A binder for this site on a Burkholderia histidine phosphatase family protein must reconcile different kinds of chemistry. Strand edges offer backbone hydrogen bonds, hydrophobic side chains need shelter from water, and loops mix charged groups with aromatic rings. All structures and binding effects here are computed, not measured.

The target sequence is: LRSLGGARASRVWSSPLARCADVARALAGGVRAPLEIDPRLREIDFGAWEMQSWDAIGRDALDRWSADLMHAREHGGESAAQFVARVRPAFATLAVAARTSWVLTHAGVIRALASHALDAPLDAMLARPIAMGGIVWLRCDEGGDSDCARGWRIAHWDE

The starting minibinder, of 75 residues, is: MPIEVYLFSVDDDERFKNEEFAYSPESYLKVIRRAAKAIFDEEEAEEVIEEFIDTNLSEETRSRFSEEYRREYLR

The two are predicted to dock like this:
């Protein structure tokens, strides 16, 4: 996918989880850009549902969770609203810190960022698969200091 | 002036993976290869991947992948 234009980042950001930070460190080294570890970029905390199968969680619990997707905490972890509340400020920070940023993170964070950037519902982003090592490229064609006057768009989405 | 944000996912699209856990060497290699090859030229990508392997994979793990690495991941 060298067709992405090979834009070299001037800043690299990462979730603090080792699997993200390890890769981010290698990429930042390769481009000789500073690396910022930001705890706000870690994956949504699914509490008791972590590493559980759908069958192990059970239909009733999943139904209650999906009936109130933004606020339900059936798993005991973060609601989607809590998650988005920490992820959105991180995006605002990185979007003004550099013209080109690379962000090493997780599928849930990418969906939350895309939802926010496009002003689209989070559940609309759930329909789009994200591959391991996949890239989602968000672009603002006419960015200001802290504003994207014409709005963000998805320039690329690896499925 | 355009602003660009490239978001890289290190996990597959399986849900409920918030905690720290050791990915297999194969999963790490898949991620670093895909990311490096997408954004660096061939020579730079090879250098970045080699440095990642040297830094982050144990010698035992590297021994297991020596033949597979040449066939699969560097070619």
């Amino acid at each position: 996918l060298r067709s992405l234009g090979g834009a070299r980042a001037s800043r690299v950001w990462s979730s603090p989880l080792a699997r993200c930070a390890d890769v981010a460190r290698a990429l930042a080294g390769g481009v000789r850009a500073p690396l910022e570890i930001d705890p706000r970029l870690r994956e949504i905390d699914f509490g008791a549902w972590e590493m559980q199968s759908w069958d192990a969680i059970g239909r009733d619990a999943l139904d209650r969770w999906s009936a109130d997707l933004m606020h339900a905490r059936e798993h005991g972890g973060e609601s989607a609203a809590q998650f988005v509340a920490r992820v959105r400020p991180a995006f605002a920070t990185l979007a003004v810190a550099a013209r080109t940023s690379w962000v090493l993170t997780h599928a849930g964070v990418i969906r939350a960022l895309a939802s926010h950037a496009l002003d689209a519902p989070l559940d609309a982003m759930l329909a789009r698969p994200i591959a391991m090592g996949g890239i989602v490229w968000l672009r603002c064609d006419e960015g200001g200091d802290s504003d994207c006057a014409r709005g963000w768009r998805i320039a690329h989405w690896d499925e | 002036m355009p602003i660009e944000v490239y978001l890289f996912s290190v996990d597959d699209d399986e849900r409920f993976k918030n905690e720290e856990f050791a990915y297999s060497p194969e999963s790490y290699l898949k991620v670093i290869r895909r990311a490096a090859k997408a954004i660096f030229d061939e020579e730079e990508a090879e250098e970045v991947i080699e440095e990642f392997i040297d830094t982050n994979l144990s010698e035992e793990t590297r021994s297991r992948f020596s033949e597979e690495y040449r066939r699969e991941y560097l070619r």

In the model, binder residues 3 to 9 form a strand paired with two target strands. A long loop then passes target Arg19, and two helices cover the target helix bearing Val23 and Leu27. Each round mutates the best design so far, called the current lead.

Round 1 combines E19M, F21Y, K30E and I39Q. Binder Glu19 and Phe21 contact target Arg19, Lys30 grazes target Met132, and Ile39 rests on target Leu27 and Trp102. The predicted effect on binding is unfavorable, and the set is dropped. Met19 reaches target Met51, Tyr21 has no lasting partner, and Gln39 hydrogen-bonds to target Trp102 but leaves Leu27. Lost packing may outweigh the gains.

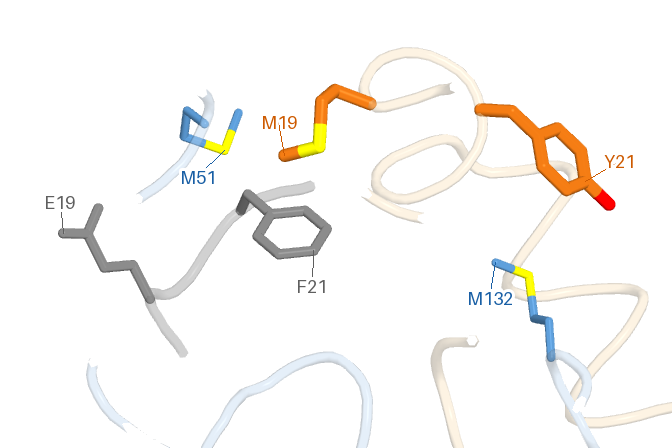
E19M and F21Y near target Met51 and Met132, with the old binder overlaid on the new pose (old side chains gray, new orange, target residues blue). Here and below, any dashes link polar atoms that lie close in one sampled model; the text follows the consensus of the predictions, so the two can differ.

Round 2 makes F16M, replacing a loop ring that lies against target Phe46 and Trp54. Computed binding is judged equivalent to that of the current lead, which stays. Met16 settles against target Glu50 instead, so the flexible chain may simply trade one contact surface for another.

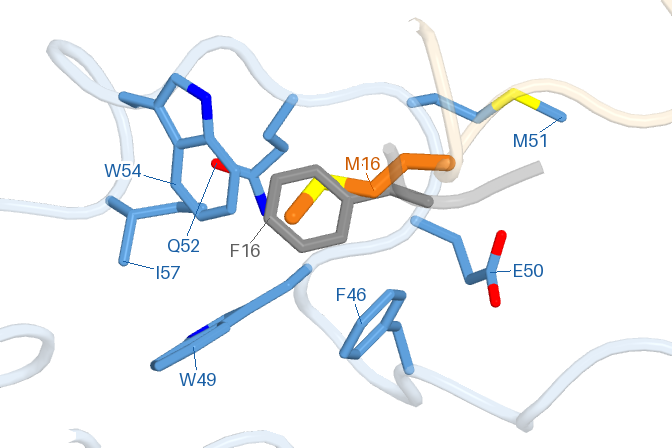
F16M among target Phe46, Glu50 and Trp54.

Round 3 introduces L7D, D11P, F16L and E20A. Binder Leu7 sits among target Val103, Ile110, Leu113, Val136 and Leu138. Asp11 pairs with target Arg19, Phe16 meets target Phe46 and Trp54, and Glu20 touches target Leu17 and Ala18. The variant is predicted to bind far less avidly than the current lead and is discarded. It cannot be placed reliably on the target, so its contacts are unknown. Burying a charge at position 7 is a plausible cause, though not isolated.

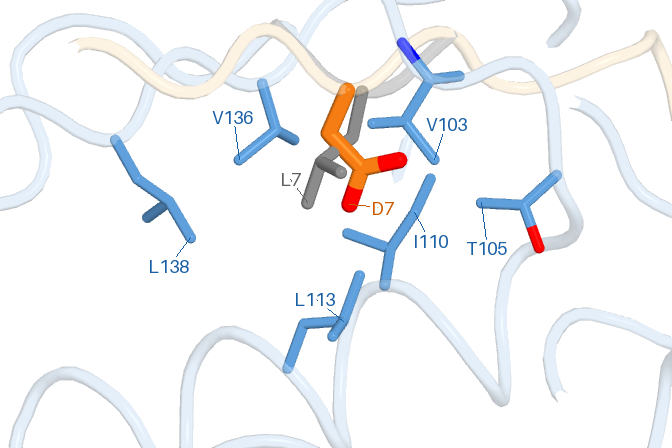
L7D among target Val103, Ile110, Leu113, Val136 and Leu138.

Round 4 tests D13S, R15E, A38G and F40W. Binder Asp13 forms a salt bridge with target Arg111, Arg15 has no stable partner, Ala38 grazes target Arg2, and Phe40 covers target Gly30, Val31 and Trp102. The set yields a binder expected to grip far less firmly, and it is rejected. The salt bridge disappears, and Trp40 exchanges target Trp102 for Leu27. Glycine may also loosen the binder's first helix, but the causes cannot be separated.

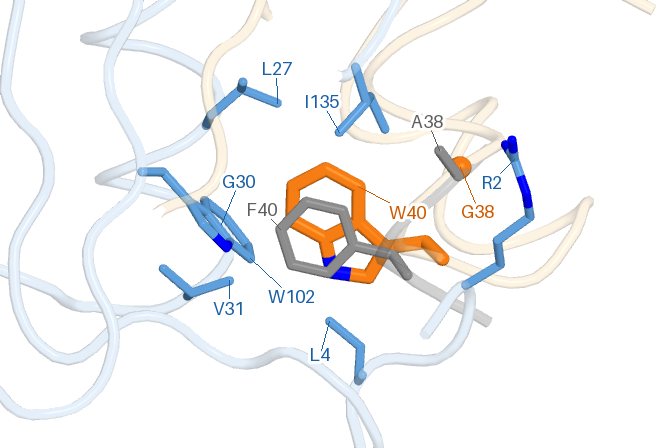
F40W and A38G near target Arg2, Leu27, Val31 and Trp102.

Round 5 makes D11L. Binder Asp11 forms a salt bridge with target Arg19 and a hydrogen bond with target His106. The computed binding outlook is negative, so aspartate stays. Leu11 still touches target Arg19 but can make neither polar bond, and binder Asp13 loses target Arg111 and Ile130. This spot appears to need more than packing.

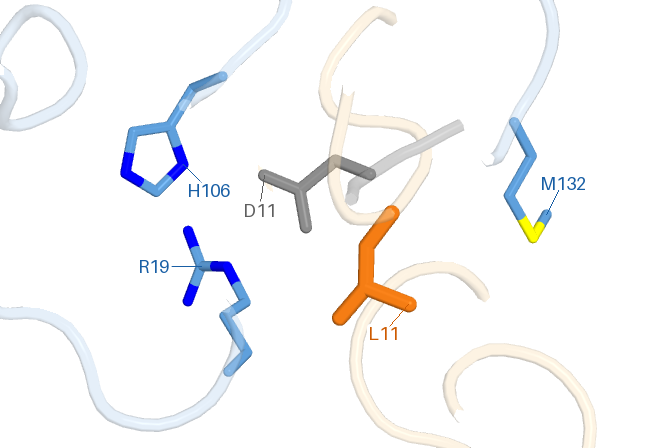
D11L beside target Arg19, His106 and Met132.

Round 6 combines P2Y, I3Y, S9N and I32M. Binder Pro2 touches target Arg139 and Asp141, and Ile3 meets target Arg99 and Trp152. Ser9 bonds through its backbone to target Gly133 and Gly134, while Ile32 skims the target helix. The predicted effect on binding is roughly null, and the current lead stands. Asn9 adds hydrogen bonds and Met32 engages target Val23 and Ala26, but the tyrosines give up target Asp141 and Gly143. Gains and losses may cancel.

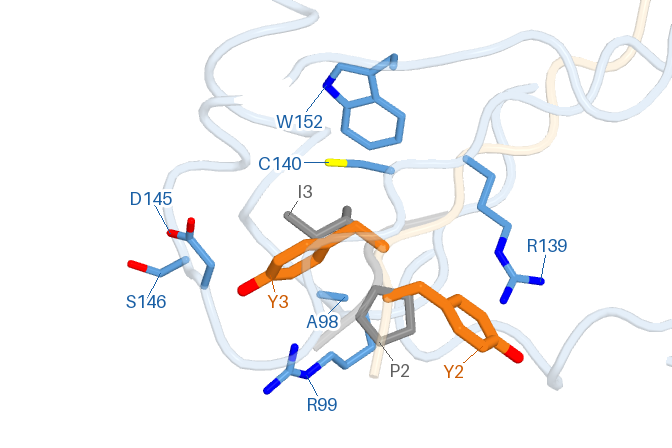
I3Y and P2Y near target Ala98, Arg99, Arg139 and Trp152.

Round 7 takes S9N alone, where serine holds the target only through its backbone. Computed binding is judged better, and the variant becomes the current lead. Asn9 preserves the strand pairing, hydrogen-bonds to the backbone of target Ala107 and Ala131, and nestles against target Ile110 and Ile130. Its longer amide probably reaches groups that serine cannot, which suggests that the accompanying mutations in round 6 masked a benefit.

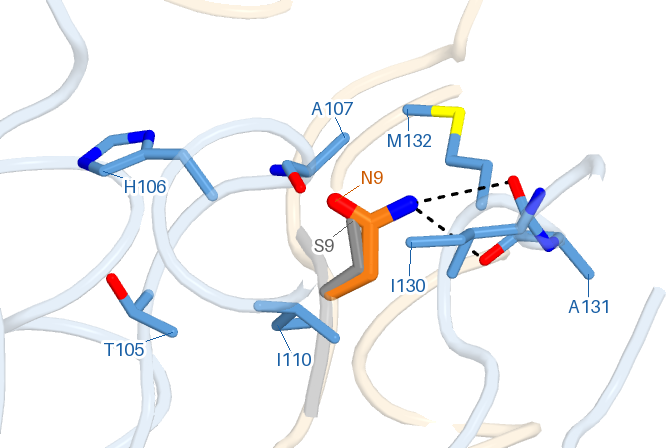
S9N among target Ala107, Ile110, Ile130 and Ala131.

Round 8 introduces E4I, L7M, F8Y and Y28R. Binder Glu4 pairs with target Arg139, Leu7 fills its hydrophobic pocket, Phe8 contacts target Leu27, Trp102, Leu104 and Ile135, and Tyr28 meets target Arg19 and Asp22. The variant is predicted to bind less avidly and is set aside. Ile4 gives up the salt bridge, while Met7 keeps its neighbors. Tyr8 loses target Leu27 and Trp102, and Arg28 pairs with target Asp22 but leaves Arg19. Reduced aromatic packing may be responsible.

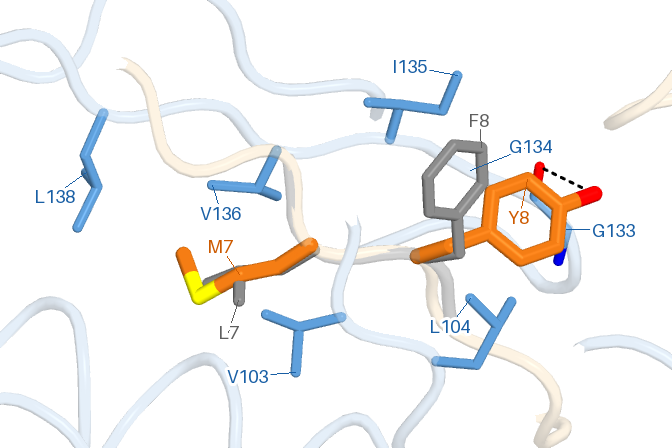
F8Y and L7M near target Val103, Leu104, Ile135 and Leu138.

Round 9 tests D12M, N18M, Y23E and V31I. Binder Asp12, Tyr23 and Val31 all border target Met132, Tyr23 also touches target Arg19, and the Asn18 backbone bonds to target Arg42 and Glu50. The resulting binder is modelled as gripping far less firmly and is not kept. Met12 and Ile31 lie against target Met132, but Met18 and Glu23 both disengage, plausibly leaving the loop poorly anchored.

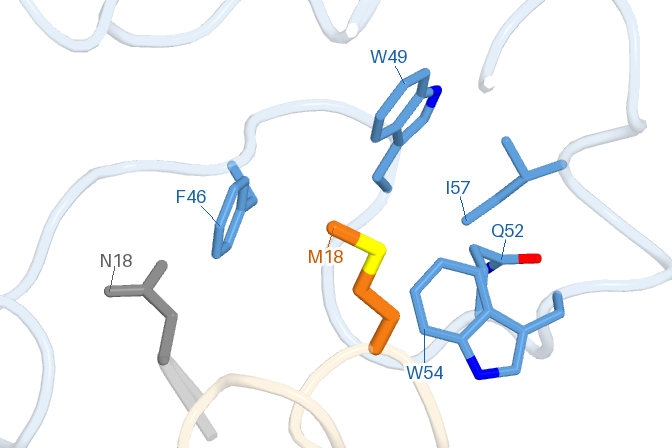
N18M near target Phe46, Trp49 and Trp54, with the old binder overlaid on the new pose.

Round 10 combines F8H, V10Y, K17R and E44D. Binder Phe8 occupies its hydrophobic patch, Val10 touches target Arg19 and Cys20, the Lys17 backbone bonds to target Arg19, and Glu44 pairs with target Arg8. The predicted outlook is strongly negative, and the current lead remains. Tyr10 loses the valine's packing, Arg17 shifts to target Trp54, and the shorter Asp44 loses the salt bridge. These changes, with a more polar ring at position 8, could each contribute.

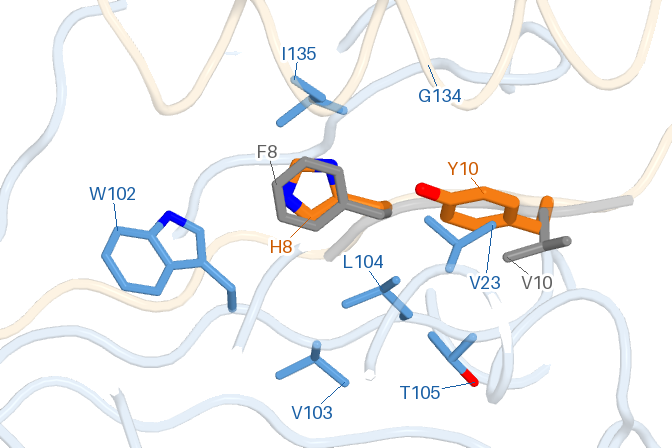
F8H and V10Y near target Val23, Trp102, Leu104 and Thr105.

Round 11 makes E4Q, removing the charge from a strand residue that lies on target Trp137 and pairs with target Arg139. The computed effect on binding is about null, so glutamate is retained. Gln4 keeps the backbone pairing and hydrogen-bonds to target Trp137. The salt bridge therefore seems replaceable.

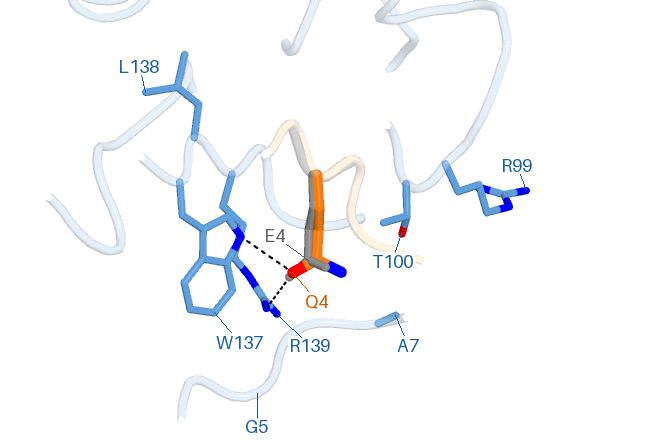
E4Q beside target Arg99, Trp137 and Arg139.

Round 12 introduces F8W, F16E, K30Y and E44D. Binder Phe8 reaches target Leu27 and Trp102, Phe16 touches target Phe46, Lys30 grazes target Met132, and Glu44 pairs with target Arg8. Predicted binding is judged far worse, and the set is dropped. Tyr30 gains packing against target Met132, but Trp8 loses target Leu27, Glu16 only brushes target Trp54, and Asp44 disengages. A carboxylate probably suits the aromatic surface by position 16 poorly, though its share of the loss is unknown.

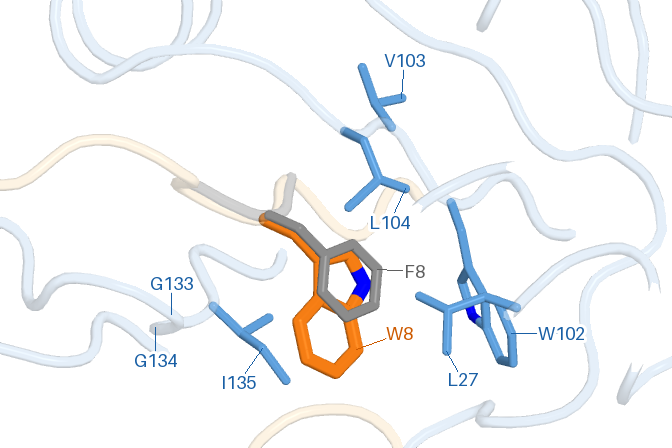
F8W among target Leu27, Trp102, Leu104 and Ile135.

Round 13 makes D41G, at a loop residue with only glancing contact to target Arg2. The variant is expected to bind far less avidly and is rejected. Gly41 has no lasting partner, binder Phe40 loses target Trp102, and binder Phe8 loses target Leu27. The aspartate's own contacts do not explain so large an effect. Glycine may loosen the connection between the binder's helices.

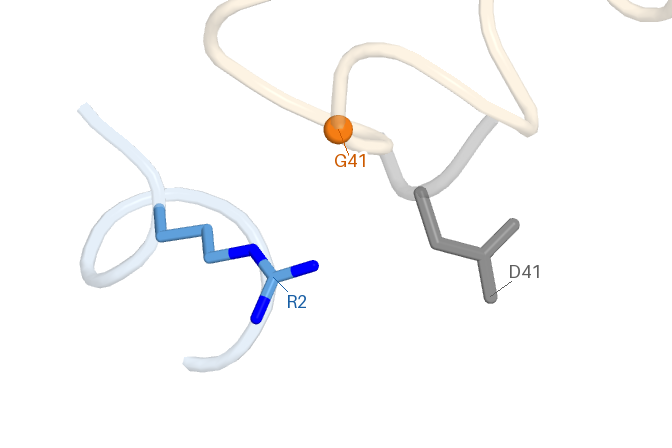
D41G near target Arg2.

Round 14 tests R15Y, F16P, N18S and E20D. Binder Arg15 skims target Met51, Phe16 touches target Phe46, Asn18 bonds to target Arg42 and Glu50, and Glu20 meets target Leu17 and Ala18. The set yields a binder predicted to grip more firmly, and it becomes the current lead.

Tyr15 now lies along target Met51, Gln52 and Ser53. Pro16 sits against target Phe46, Trp49 and Trp54 and makes a backbone bond with Met51. Ser18 adds hydrogen bonds to target Glu50 and the Phe46 backbone, while Asp20 keeps the bond to target Ala18. Proline stacks well on aromatic rings and restricts the backbone, so it may help organize the loop, but the credit belongs to the whole set.

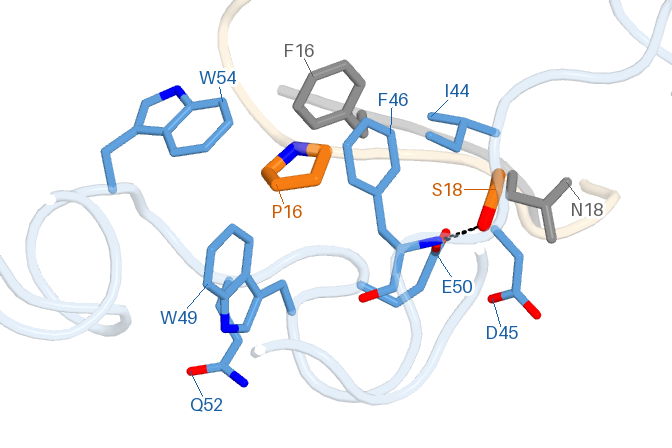
N18S and F16P among target Phe46, Trp49, Glu50 and Trp54.

Round 15 makes D13V. In the remodelled loop, binder Asp13 bonds to target Trp54 through its backbone. The computed binding outlook is neutral, and the current lead is unchanged. Val13 makes the same bond, which probably explains why the side chain matters little here.

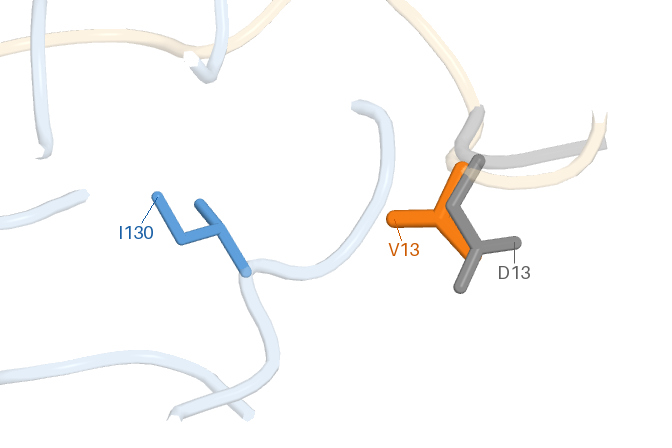
D13V near target Ile130.

Round 16 combines L7V, F8W, K30W and F40Y. Binder Leu7 and Phe8 fill their hydrophobic sites, Lys30 rests on target Met132, and Phe40 covers target Gly30, Val31 and Trp102. The predicted effect is unfavorable, and none is kept. Val7 loses side-chain contact with target Val136 and Leu138, and Trp8 again misses target Leu27. Poorer fit along the strand may outweigh new hydrogen bonds from Tyr40 to the target backbone.

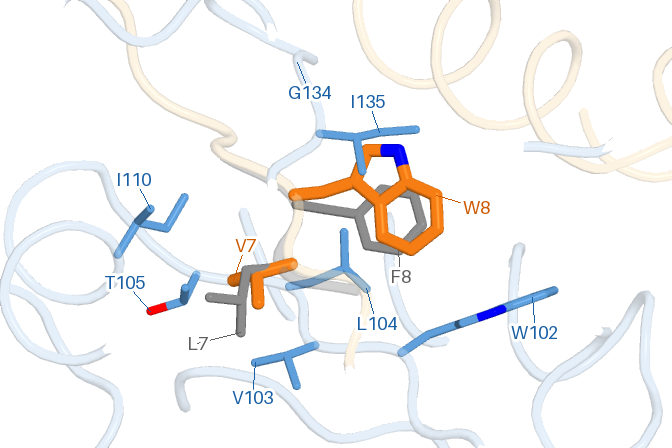
F8W and L7V near target Trp102, Val103, Ile110 and Ile135.

Round 17 makes Y6S. The binder's tyrosine contacts target Ala7, Thr100, Trp102, Ile135 and Trp137. Computed binding is judged worse than that of the current lead, so tyrosine stays. Ser6 retains the backbone bonds to target Ser101 and Val103 but none of the packing, suggesting that the ring adds something strand pairing cannot supply.

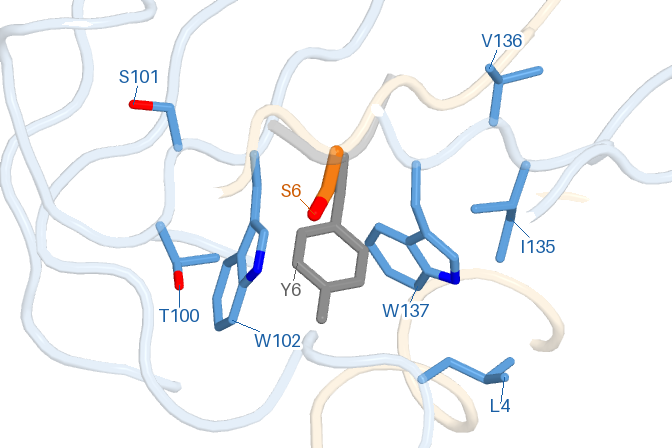
Y6S among target Thr100, Trp102, Ile135 and Trp137.

Round 18 introduces E14R, K17H, F21L and F40M. The binder's Glu14 backbone bonds to target Trp54, Lys17 and Phe21 contact target Arg19, and Phe40 covers target Gly30, Val31 and Trp102. The variant is predicted to bind less avidly and is discarded. His17 adds hydrogen bonds to target Arg19 and Glu50, but Leu21 scarcely reaches that arginine, and Met40 exchanges target Gly30 and Val31 for Leu27. Losing the phenyl rings may cost more than the new bonds return.

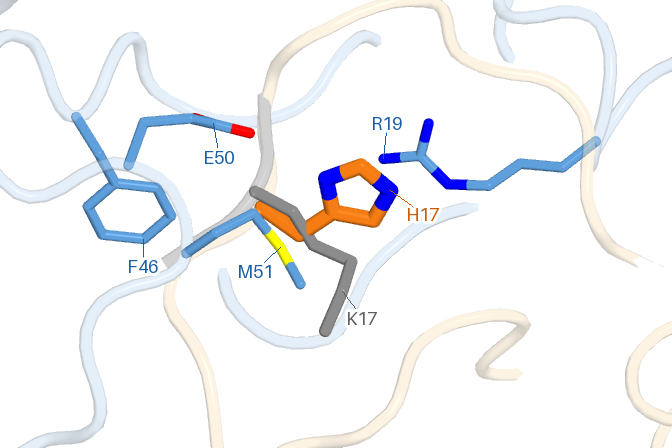
K17H beside target Arg19, Glu50 and Met51.

Round 19 makes R34L, in a helix residue lying over target Gly133 and Gly134. This yields a binder expected to grip less firmly, so arginine remains. Leu34 reaches only target Gly133, and binder Phe8 loses target Leu27. The longer arginine may span this stretch of backbone better.

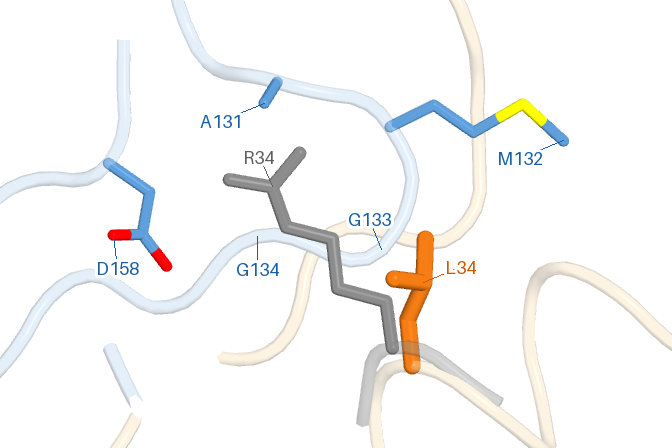
R34L near target Gly133, Gly134 and Asp158.

The best design overall carries S9N from round 7 and R15Y, F16P, N18S and E20D from round 14. It is predicted to bind far better than the starting design, and its interface is modelled with confidence.

Its sequence is: MPIEVYLFNVDDDEYPKSEDFAYSPESYLKVIRRAAKAIFDEEEAEEVIEEFIDTNLSEETRSRFSEEYRREYLR

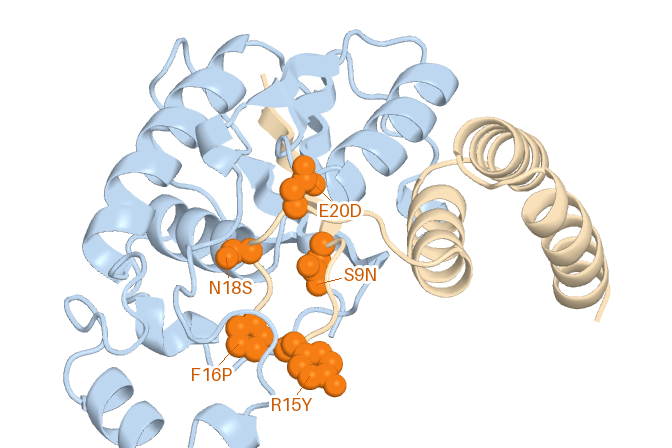
The whole final complex, with the target pale blue, the binder pale orange and side chains that differ from the start as orange spheres.

For this target, the predictions favor a paired binder strand with closely fitted side chains: an aromatic ring at 6 and, on evidence from combined mutations, leucine at 7 and phenylalanine at 8. They favor asparagine at 9 to reach the target backbone and aspartate at 11 to meet target Arg19 and His106. In the loop, Tyr15, Pro16, Ser18 and Asp20 are favored together. Arginine is preferred to leucine at 34, and grouped mutations suggest keeping aromatics at 21, 23, 28 and 40 and glutamate at 44.

Positions 4 and 13 each tolerate a substitution that preserves their backbone bonds. The predictions argue against putting charges on hydrophobic surfaces, shrinking the strand's packed side chains, placing glycine at 41, and gaining hydrogen bonds at the expense of established packing.